Student: How does a binder grip a surface where oily side chains lie among charged ones, which are costly to strip of water?

Tutor: That is the problem posed by this site on a putative two-component response regulator from Imperialibacter. Every structure and binding outcome we discuss comes from a prediction model, and none is measured.

Student: The target sequence is: MKRVVIIDDDEIFQFLCSKALENIGLTKEIKKFTNSQKGLDYLTKQLTEESYPTMLMVDINMPLLDGWEIIEGIEKAGSSFIKNCKVFILSSSVDVKDKEKALSYKSVTGFIIKPLSESNLRTIAKEHFGLG

The starting minibinder, of 79 residues, is: GVFEPNAKYDYKKYENLLDDSEEGKKFFREFKEFLRALIKKLEKLPEGSPEAKAILQDIYDAYELAMYVKAKSKELKNQ

A model of the two together, with the target as the first chain:
């Protein structure tokens, strides 16, 4: 979870998640996108290996592009970072259909219920990144 | 108001609150006002101080309640 990208139009979640990531001290860089199209554009441009995100968090319900369209866009573009990036879909609820849909995408690692605490992020770090 | 520092929120009180009702609109307006005030306080505090951690917890607790209401409202609309 060295380089984290967060795509979520919710400015409060962006703030809380960034503070939690900073506080646990396992993240070197956080890129935040409240505009889903700009987030997709960033992820589909030609990135260097040193700039590849290692963790991507994408909210489902956003204006312009929703979370599903973001995931489909990065898969269609064939972005090289996907092979080594842990991708999580964010949701405000435990909707079983949304969870099943999220996990049906090959590039998606998990499904997360907002909000994210420091404790939640430490669990993700341990389980998916072998940290802490 | 609904939102206070160090609050223990009674989630059951809000389980039937529709977000697009007048009561729901007021709830989310108060939520946003509370969080903005707390963020302003947080900006004046040293990072990692006990006071900053307490404010972050207050923001987290309020946000968690707001997400619960949003999820329950969606559930009610699908009934």
């Amino acid at each position: 979870m060295k380089r984290v990208v967060i795509i979520d139009d919710d400015e409060i979640f962006q703030f809380l998640c960034s503070k939690a990531l900073e506080n646990i001290g396992l993240t070197k860089e956080i890129k935040k996108f409240t505009n889903s199209q700009k987030g997709l554009d960033y992820l589909t441009k030609q990135l260097t290996e040193e700039s590849y995100p290692t963790m991507l968090m994408v909210d489902i319900n956003m204006p312009l592009l929703d979370g599903w369209e973001i995931i489909e866009g990065i898969e269609k573009a064939g972005s090289s970072f996907i092979k080594n990036c842990k991708v999580f879909i964010l949701s405000s609820s435990v909707d079983v259909k949304d969870k099943e849909k999220a996990l049906s995408y090959k590039s998606v690692t998990g499904f997360i219920i907002k909000p994210l605490s420091e404790s939640n992020l430490r669990t993700i770090a341990k389980e998916h990144f072998g940290l802490g | 108001g609904v939102f206070e520092p160090n609050a223990k929120y009674d989630y059951k009180k809000y389980e039937n609150l529709l977000d697009d009702s007048e009561e729901g609109k007021k709830f989310f307006r108060e939520f946003k006002e509370f969080l903005r005030a707390l963020i302003k306080k947080l900006e004046k505090l040293p990072e990692g101080s006990p006071e900053a951690k307490a404010i972050l917890q207050d923001i987290y607790d309020a946000y968690e309640l707001a997400m619960y209401v949003k999820a329950k409202s969606k559930e009610l609309k699908n009934q």

Does Y63Q, in the binder's third helix, sacrifice binding strength?

Tutor: Yes, predicted strength falls sharply. Tyr63 hydrogen-bonds to the target's Asp10 and nestles against its Ile12, Phe13, Leu16 and Pro115. With glutamine, the binder cannot be placed reliably, perhaps for want of that broad ring. The start remains our working design, the best so far and the basis for the next mutant.

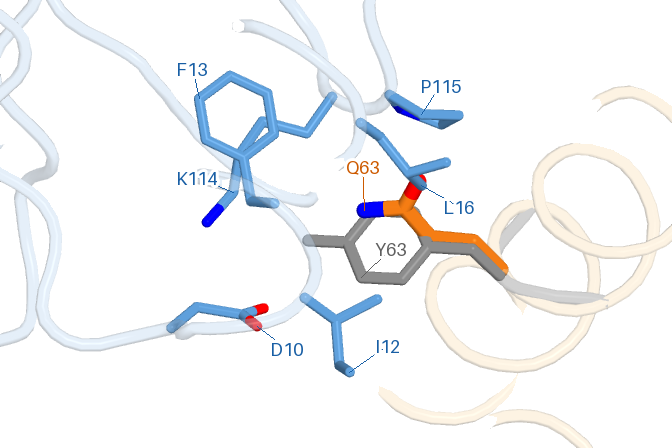
Y63Q laid onto the earlier pose, with the old side chain gray, the new one orange, and target residues including Asp10, Ile12 and Phe13 blue. Only one of the repeated predictions is pictured each time, with dashes for its possible hydrogen bonds; a bond that most other predictions lack is treated as absent in the text.

Student: Would I59V together with Y63L disrupt binding?

Tutor: Yes, modelled binding suffers, and the pose changes. In the third helix, Ile59 rests on the target's Leu16, which the shorter valine hardly reaches. Leu63 keeps target Leu16 and Pro115 but loses Asp10, Ile12 and Phe13. Either substitution, or both, could be responsible.

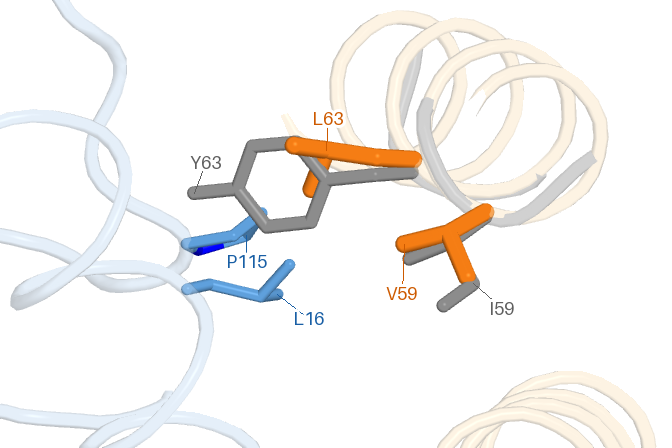
I59V and Y63L near target Leu16 and Pro115, with the old binder laid onto the new pose.

Student: How would you characterise the outcome of A71S?

Tutor: Essentially unchanged binding is predicted. Further along the third helix, alanine and serine both touch Ser93 in a target loop, so a hydroxyl appears to fit without adding much. The working design keeps alanine.

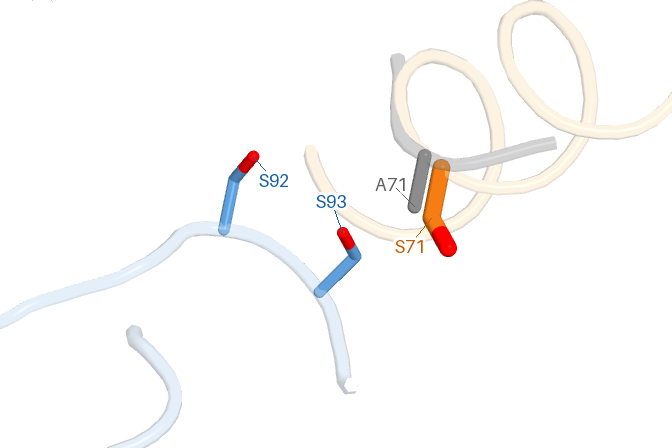
A71S beside target Ser92 and Ser93.

Student: Which direction does affinity move with Y63F?

Tutor: Downward, in the prediction. Phenylalanine retains the hydrophobic contacts but loses the target's Asp10, and binder Tyr60 slips off target Pro115. Only a hydroxyl is removed, which suggests that its hydrogen bond matters.

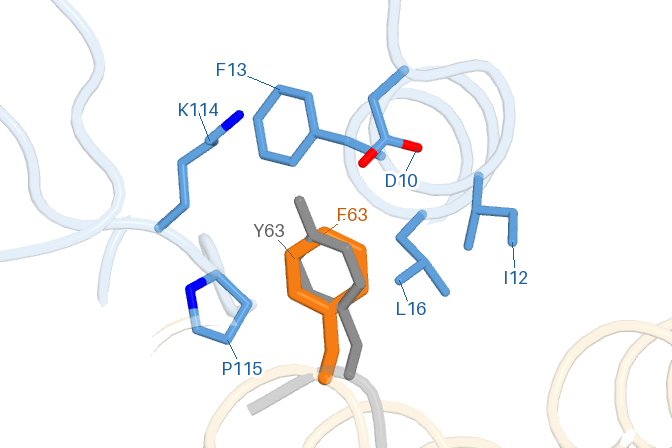
Y63F among target Asp10, Ile12, Phe13, Leu16 and Pro115.

Student: Does I39T, in the second helix, sacrifice strength?

Tutor: No, computed strength is about preserved. Ile39 leans on the target's Phe15, whereas the smaller, more polar threonine finds no lasting partner. That contact seems dispensable here, but with nothing gained, isoleucine stays.

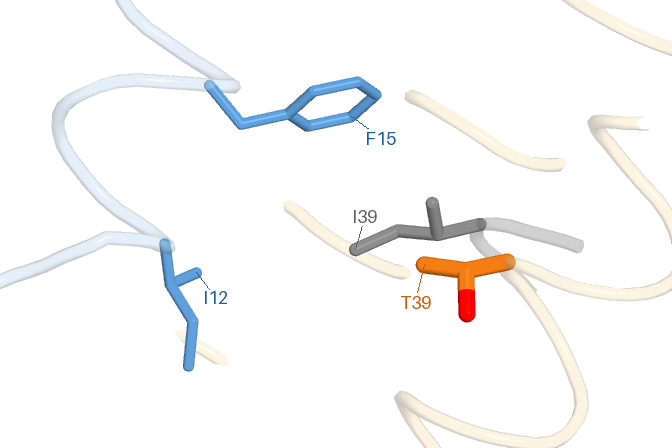
I39T near target Ile12 and Phe15.

Student: Would E64F disrupt binding?

Tutor: Yes, binding is expected to weaken. Both glutamate and phenylalanine meet the target's Pro115 from the third helix. Meanwhile, binder Tyr60 trades target Ser117 for Leu16, so the added ring may unsettle its neighbour while finding no new partner itself.

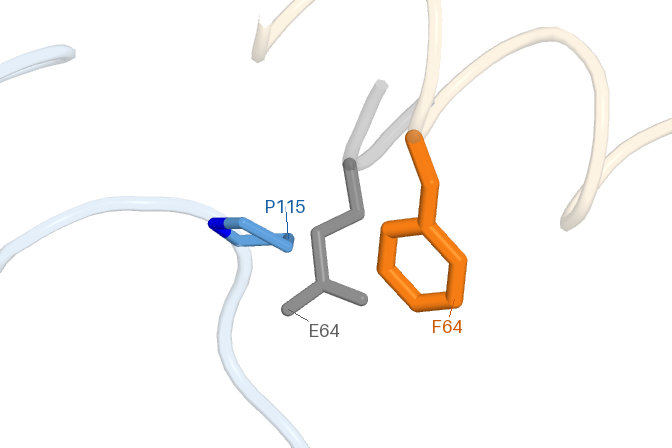
E64F beside target Pro115.

Student: What is the outcome of L56F combined with A71S?

Tutor: Improved predicted binding, and this mutant becomes the working design. In the third helix, Leu56 touches the target's Lys19, while Phe56 also reaches its Leu16. Ser71 still meets target Ser93. Since A71S alone is neutral, phenylalanine probably supplies the gain by covering more nonpolar surface.

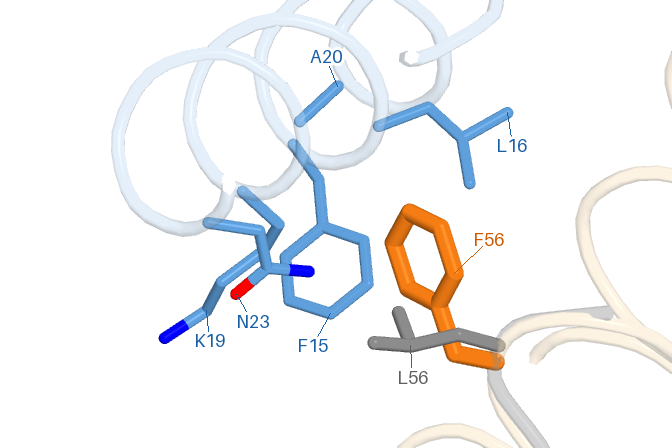
L56F near target Phe15, Leu16, Lys19 and Ala20.

Student: Which way does affinity go with F56R?

Tutor: Downward, as modelled. Arginine gives up the ring's contacts with target Leu16 and Lys19 and only grazes Asn23 on the target. A positive charge plausibly sits poorly beside a leucine and a lysine, and Phe56 stays.

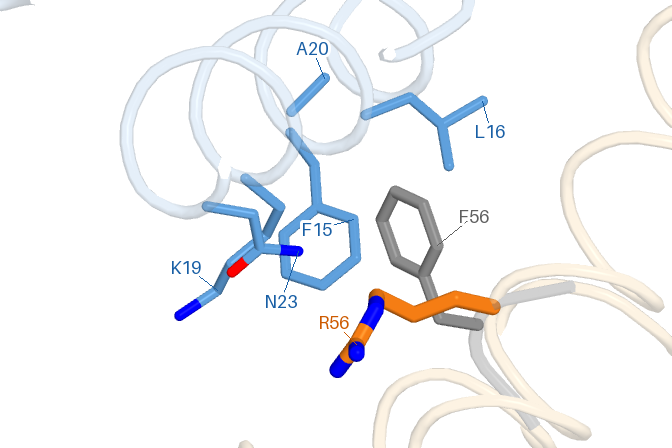
F56R near target Leu16, Lys19 and Asn23.

Student: Does M67Y cost binding strength?

Tutor: Yes, a great deal in the prediction. Met67, in the third helix, lies against the target's Lys114 and Pro115. Tyrosine exchanges Pro115 for target Ser92 and hydrogen-bonds to target Asp10 and Lys114, while binder Tyr63 gains a bond to the backbone of target Phe13. These added bonds don't explain the loss, though burying polar groups may cost more than they repay.

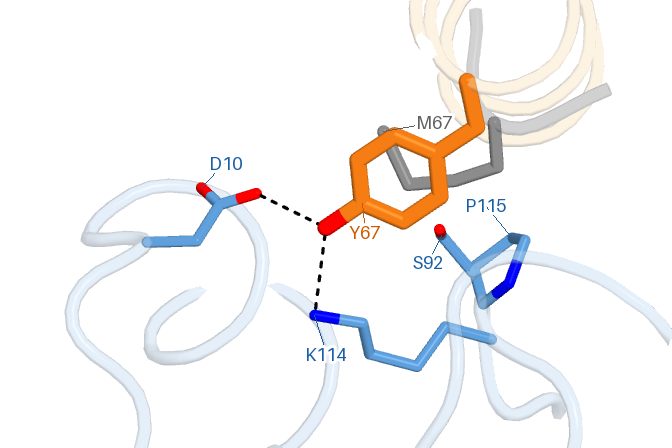
M67Y among target Asp10, Ser92, Lys114 and Pro115.

Student: Would S71Q disrupt binding?

Tutor: Yes, computed binding is weaker. Glutamine touches the target's Ser93 just as serine does, so the contacts offer no clear cause. With alanine and serine about equal, small size may be what suits this position.

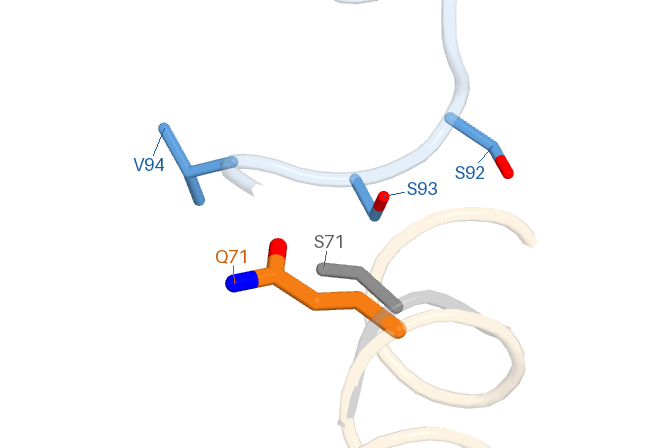
S71Q beside target Ser92, Ser93 and Val94.

Student: Characterise the binding outcome of L42H.

Tutor: Greatly improved binding is predicted, and His42 joins the working design. Leucine, in the second helix, contacts the target's Phe15. Histidine keeps that and adds target Lys19, while binder Ile59 now reaches Phe15 too. A flat, partly polar ring may suit this boundary between aromatic and charged side chains.

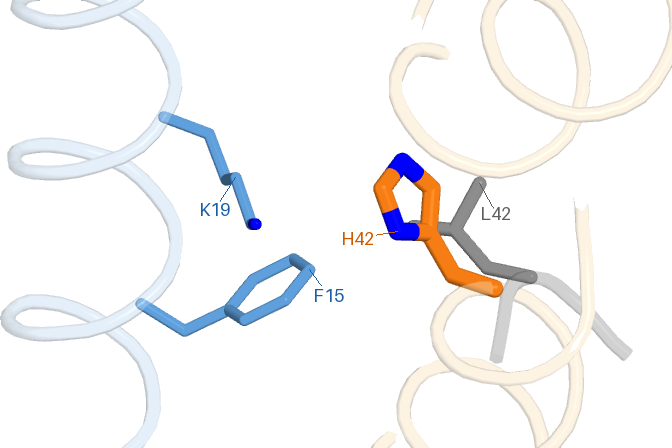
L42H beside target Phe15 and Lys19.

Student: Where does affinity move with E47K?

Tutor: Nowhere much; predicted affinity stays put. Glu47, in a binder loop, forms a salt bridge with the target's Lys19 but also sits near its negatively charged Glu22. Lysine loses the bridge and merely brushes Glu22. Removing an attraction and a repulsion together may cancel out.

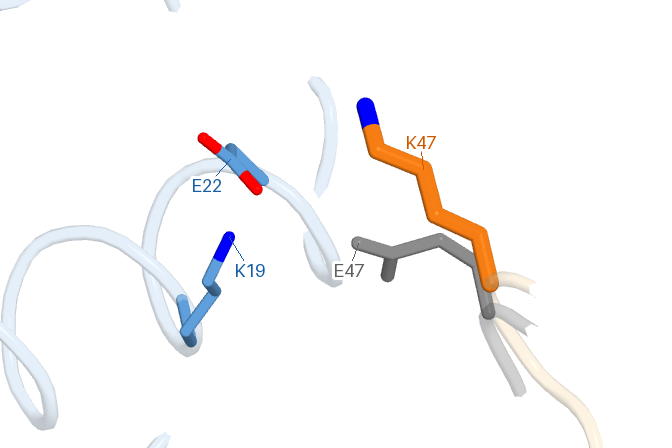
E47K near target Lys19 and Glu22.

Student: Does the uncharged substitution E47Q sacrifice strength?

Tutor: No, modelled strength holds about level. Glutamine sheds both charge interactions and only skims the target's Lys19. Negative, positive and neutral side chains thus fare alike, and Glu47 is retained.

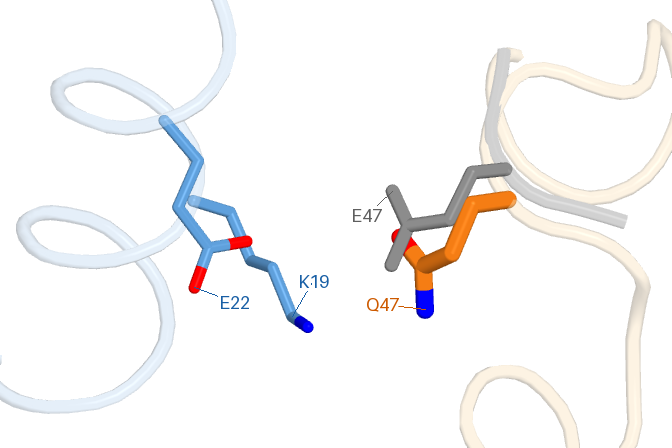
E47Q near target Lys19 and Glu22.

Student: Would Y63H disrupt binding?

Tutor: Yes, severely, according to the prediction. Histidine still hydrogen-bonds to the target's Asp10 and touches its Ile12, Phe13 and Leu16. It misses target Pro115, however, and binder Tyr60 loses target Ser117. The hydrogen bond apparently isn't enough without tyrosine's reach and nonpolar surface.

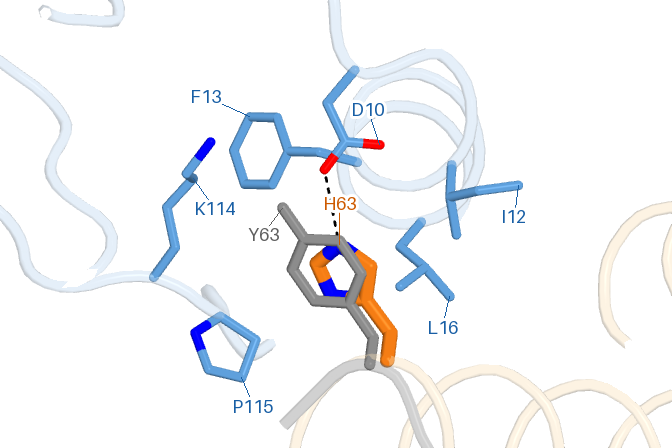
Y63H among target Asp10, Ile12, Phe13, Leu16 and Pro115.

Student: How does binding fare with I59W?

Tutor: It is predicted to be heavily impaired. Ile59 fits against the target's Phe15 and Leu16, whereas the tryptophan mutant has no dependable docking arrangement. The large double ring probably needs more room than is available.

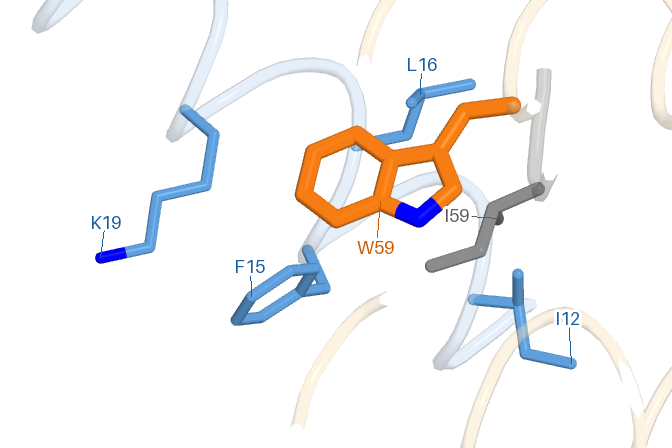
I59W laid onto the earlier pose, near target Ile12, Phe15, Leu16 and Lys19.

Student: Which direction does Y63D take affinity?

Tutor: Steeply downward, as computed. Aspartate keeps the target's Ile12 and Leu16 but loses its Phe13 and Pro115. Where tyrosine offers target Asp10 a hydrogen bond, aspartate presents a like charge, so repulsion probably compounds the loss of the ring.

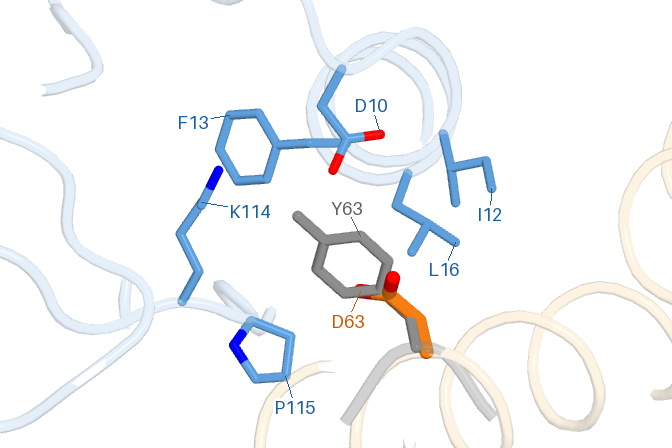
Y63D among target Asp10, Ile12, Phe13, Leu16 and Pro115.

Student: Does L35S sacrifice binding strength?

Tutor: No, predicted strength improves, and the working design takes Ser35. Both leucine and serine touch the target's Ile12 from the second helix, so the contacts leave the gain unexplained. The smaller side chain might let the helix settle more comfortably.

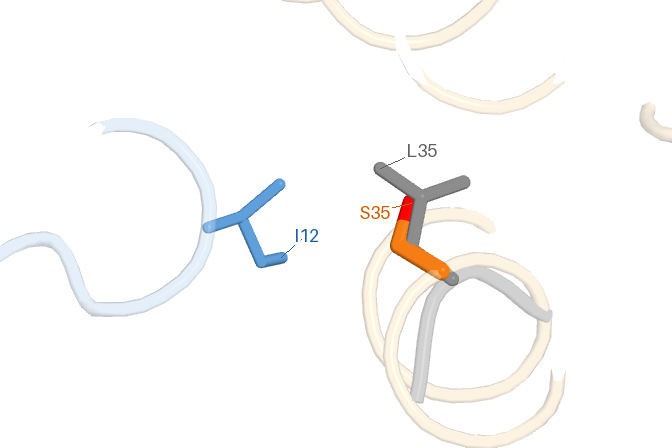
L35S beside target Ile12.

Student: Which design is best overall?

Tutor: The one carrying L35S, L42H, L56F and A71S. It is predicted to bind far better than the start, with a confidently modelled interface. Its sequence is: GVFEPNAKYDYKKYENLLDDSEEGKKFFREFKEFSRALIKKHEKLPEGSPEAKAIFQDIYDAYELAMYVKSKSKELKNQ

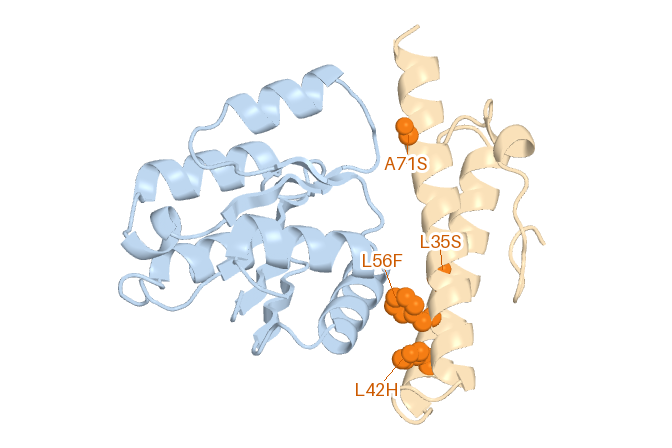
The final complex, with the target pale blue, the binder pale orange, and side chains that differ from the start as orange spheres.

Student: So what does this target want from a binder?

Tutor: The predictions favor tyrosine at binder position 63, where the ring covers target Ile12, Phe13, Leu16 and Pro115 and the hydroxyl bonds to target Asp10 and, in the final model, Lys114. Along the target helix bearing Phe15, Leu16 and Lys19, they favor a medium-sized hydrophobic residue, isoleucine, at 59, an aromatic phenylalanine at 56 and a partly polar histidine at 42. Serine does well at 35, as do flexible methionine at 67 and a small residue at 71.

Around these, the final model has salt bridges from binder Arg36 to target Glu11 and from binder Lys74 to target Asp95 and Asp98, though no mutant tests them. Binder positions 39 and 47 tolerate the substitutions tried. The predictions argue against replacing Tyr63, and against arginine at 56, tryptophan at 59, phenylalanine at 64, tyrosine at 67 or glutamine at 71.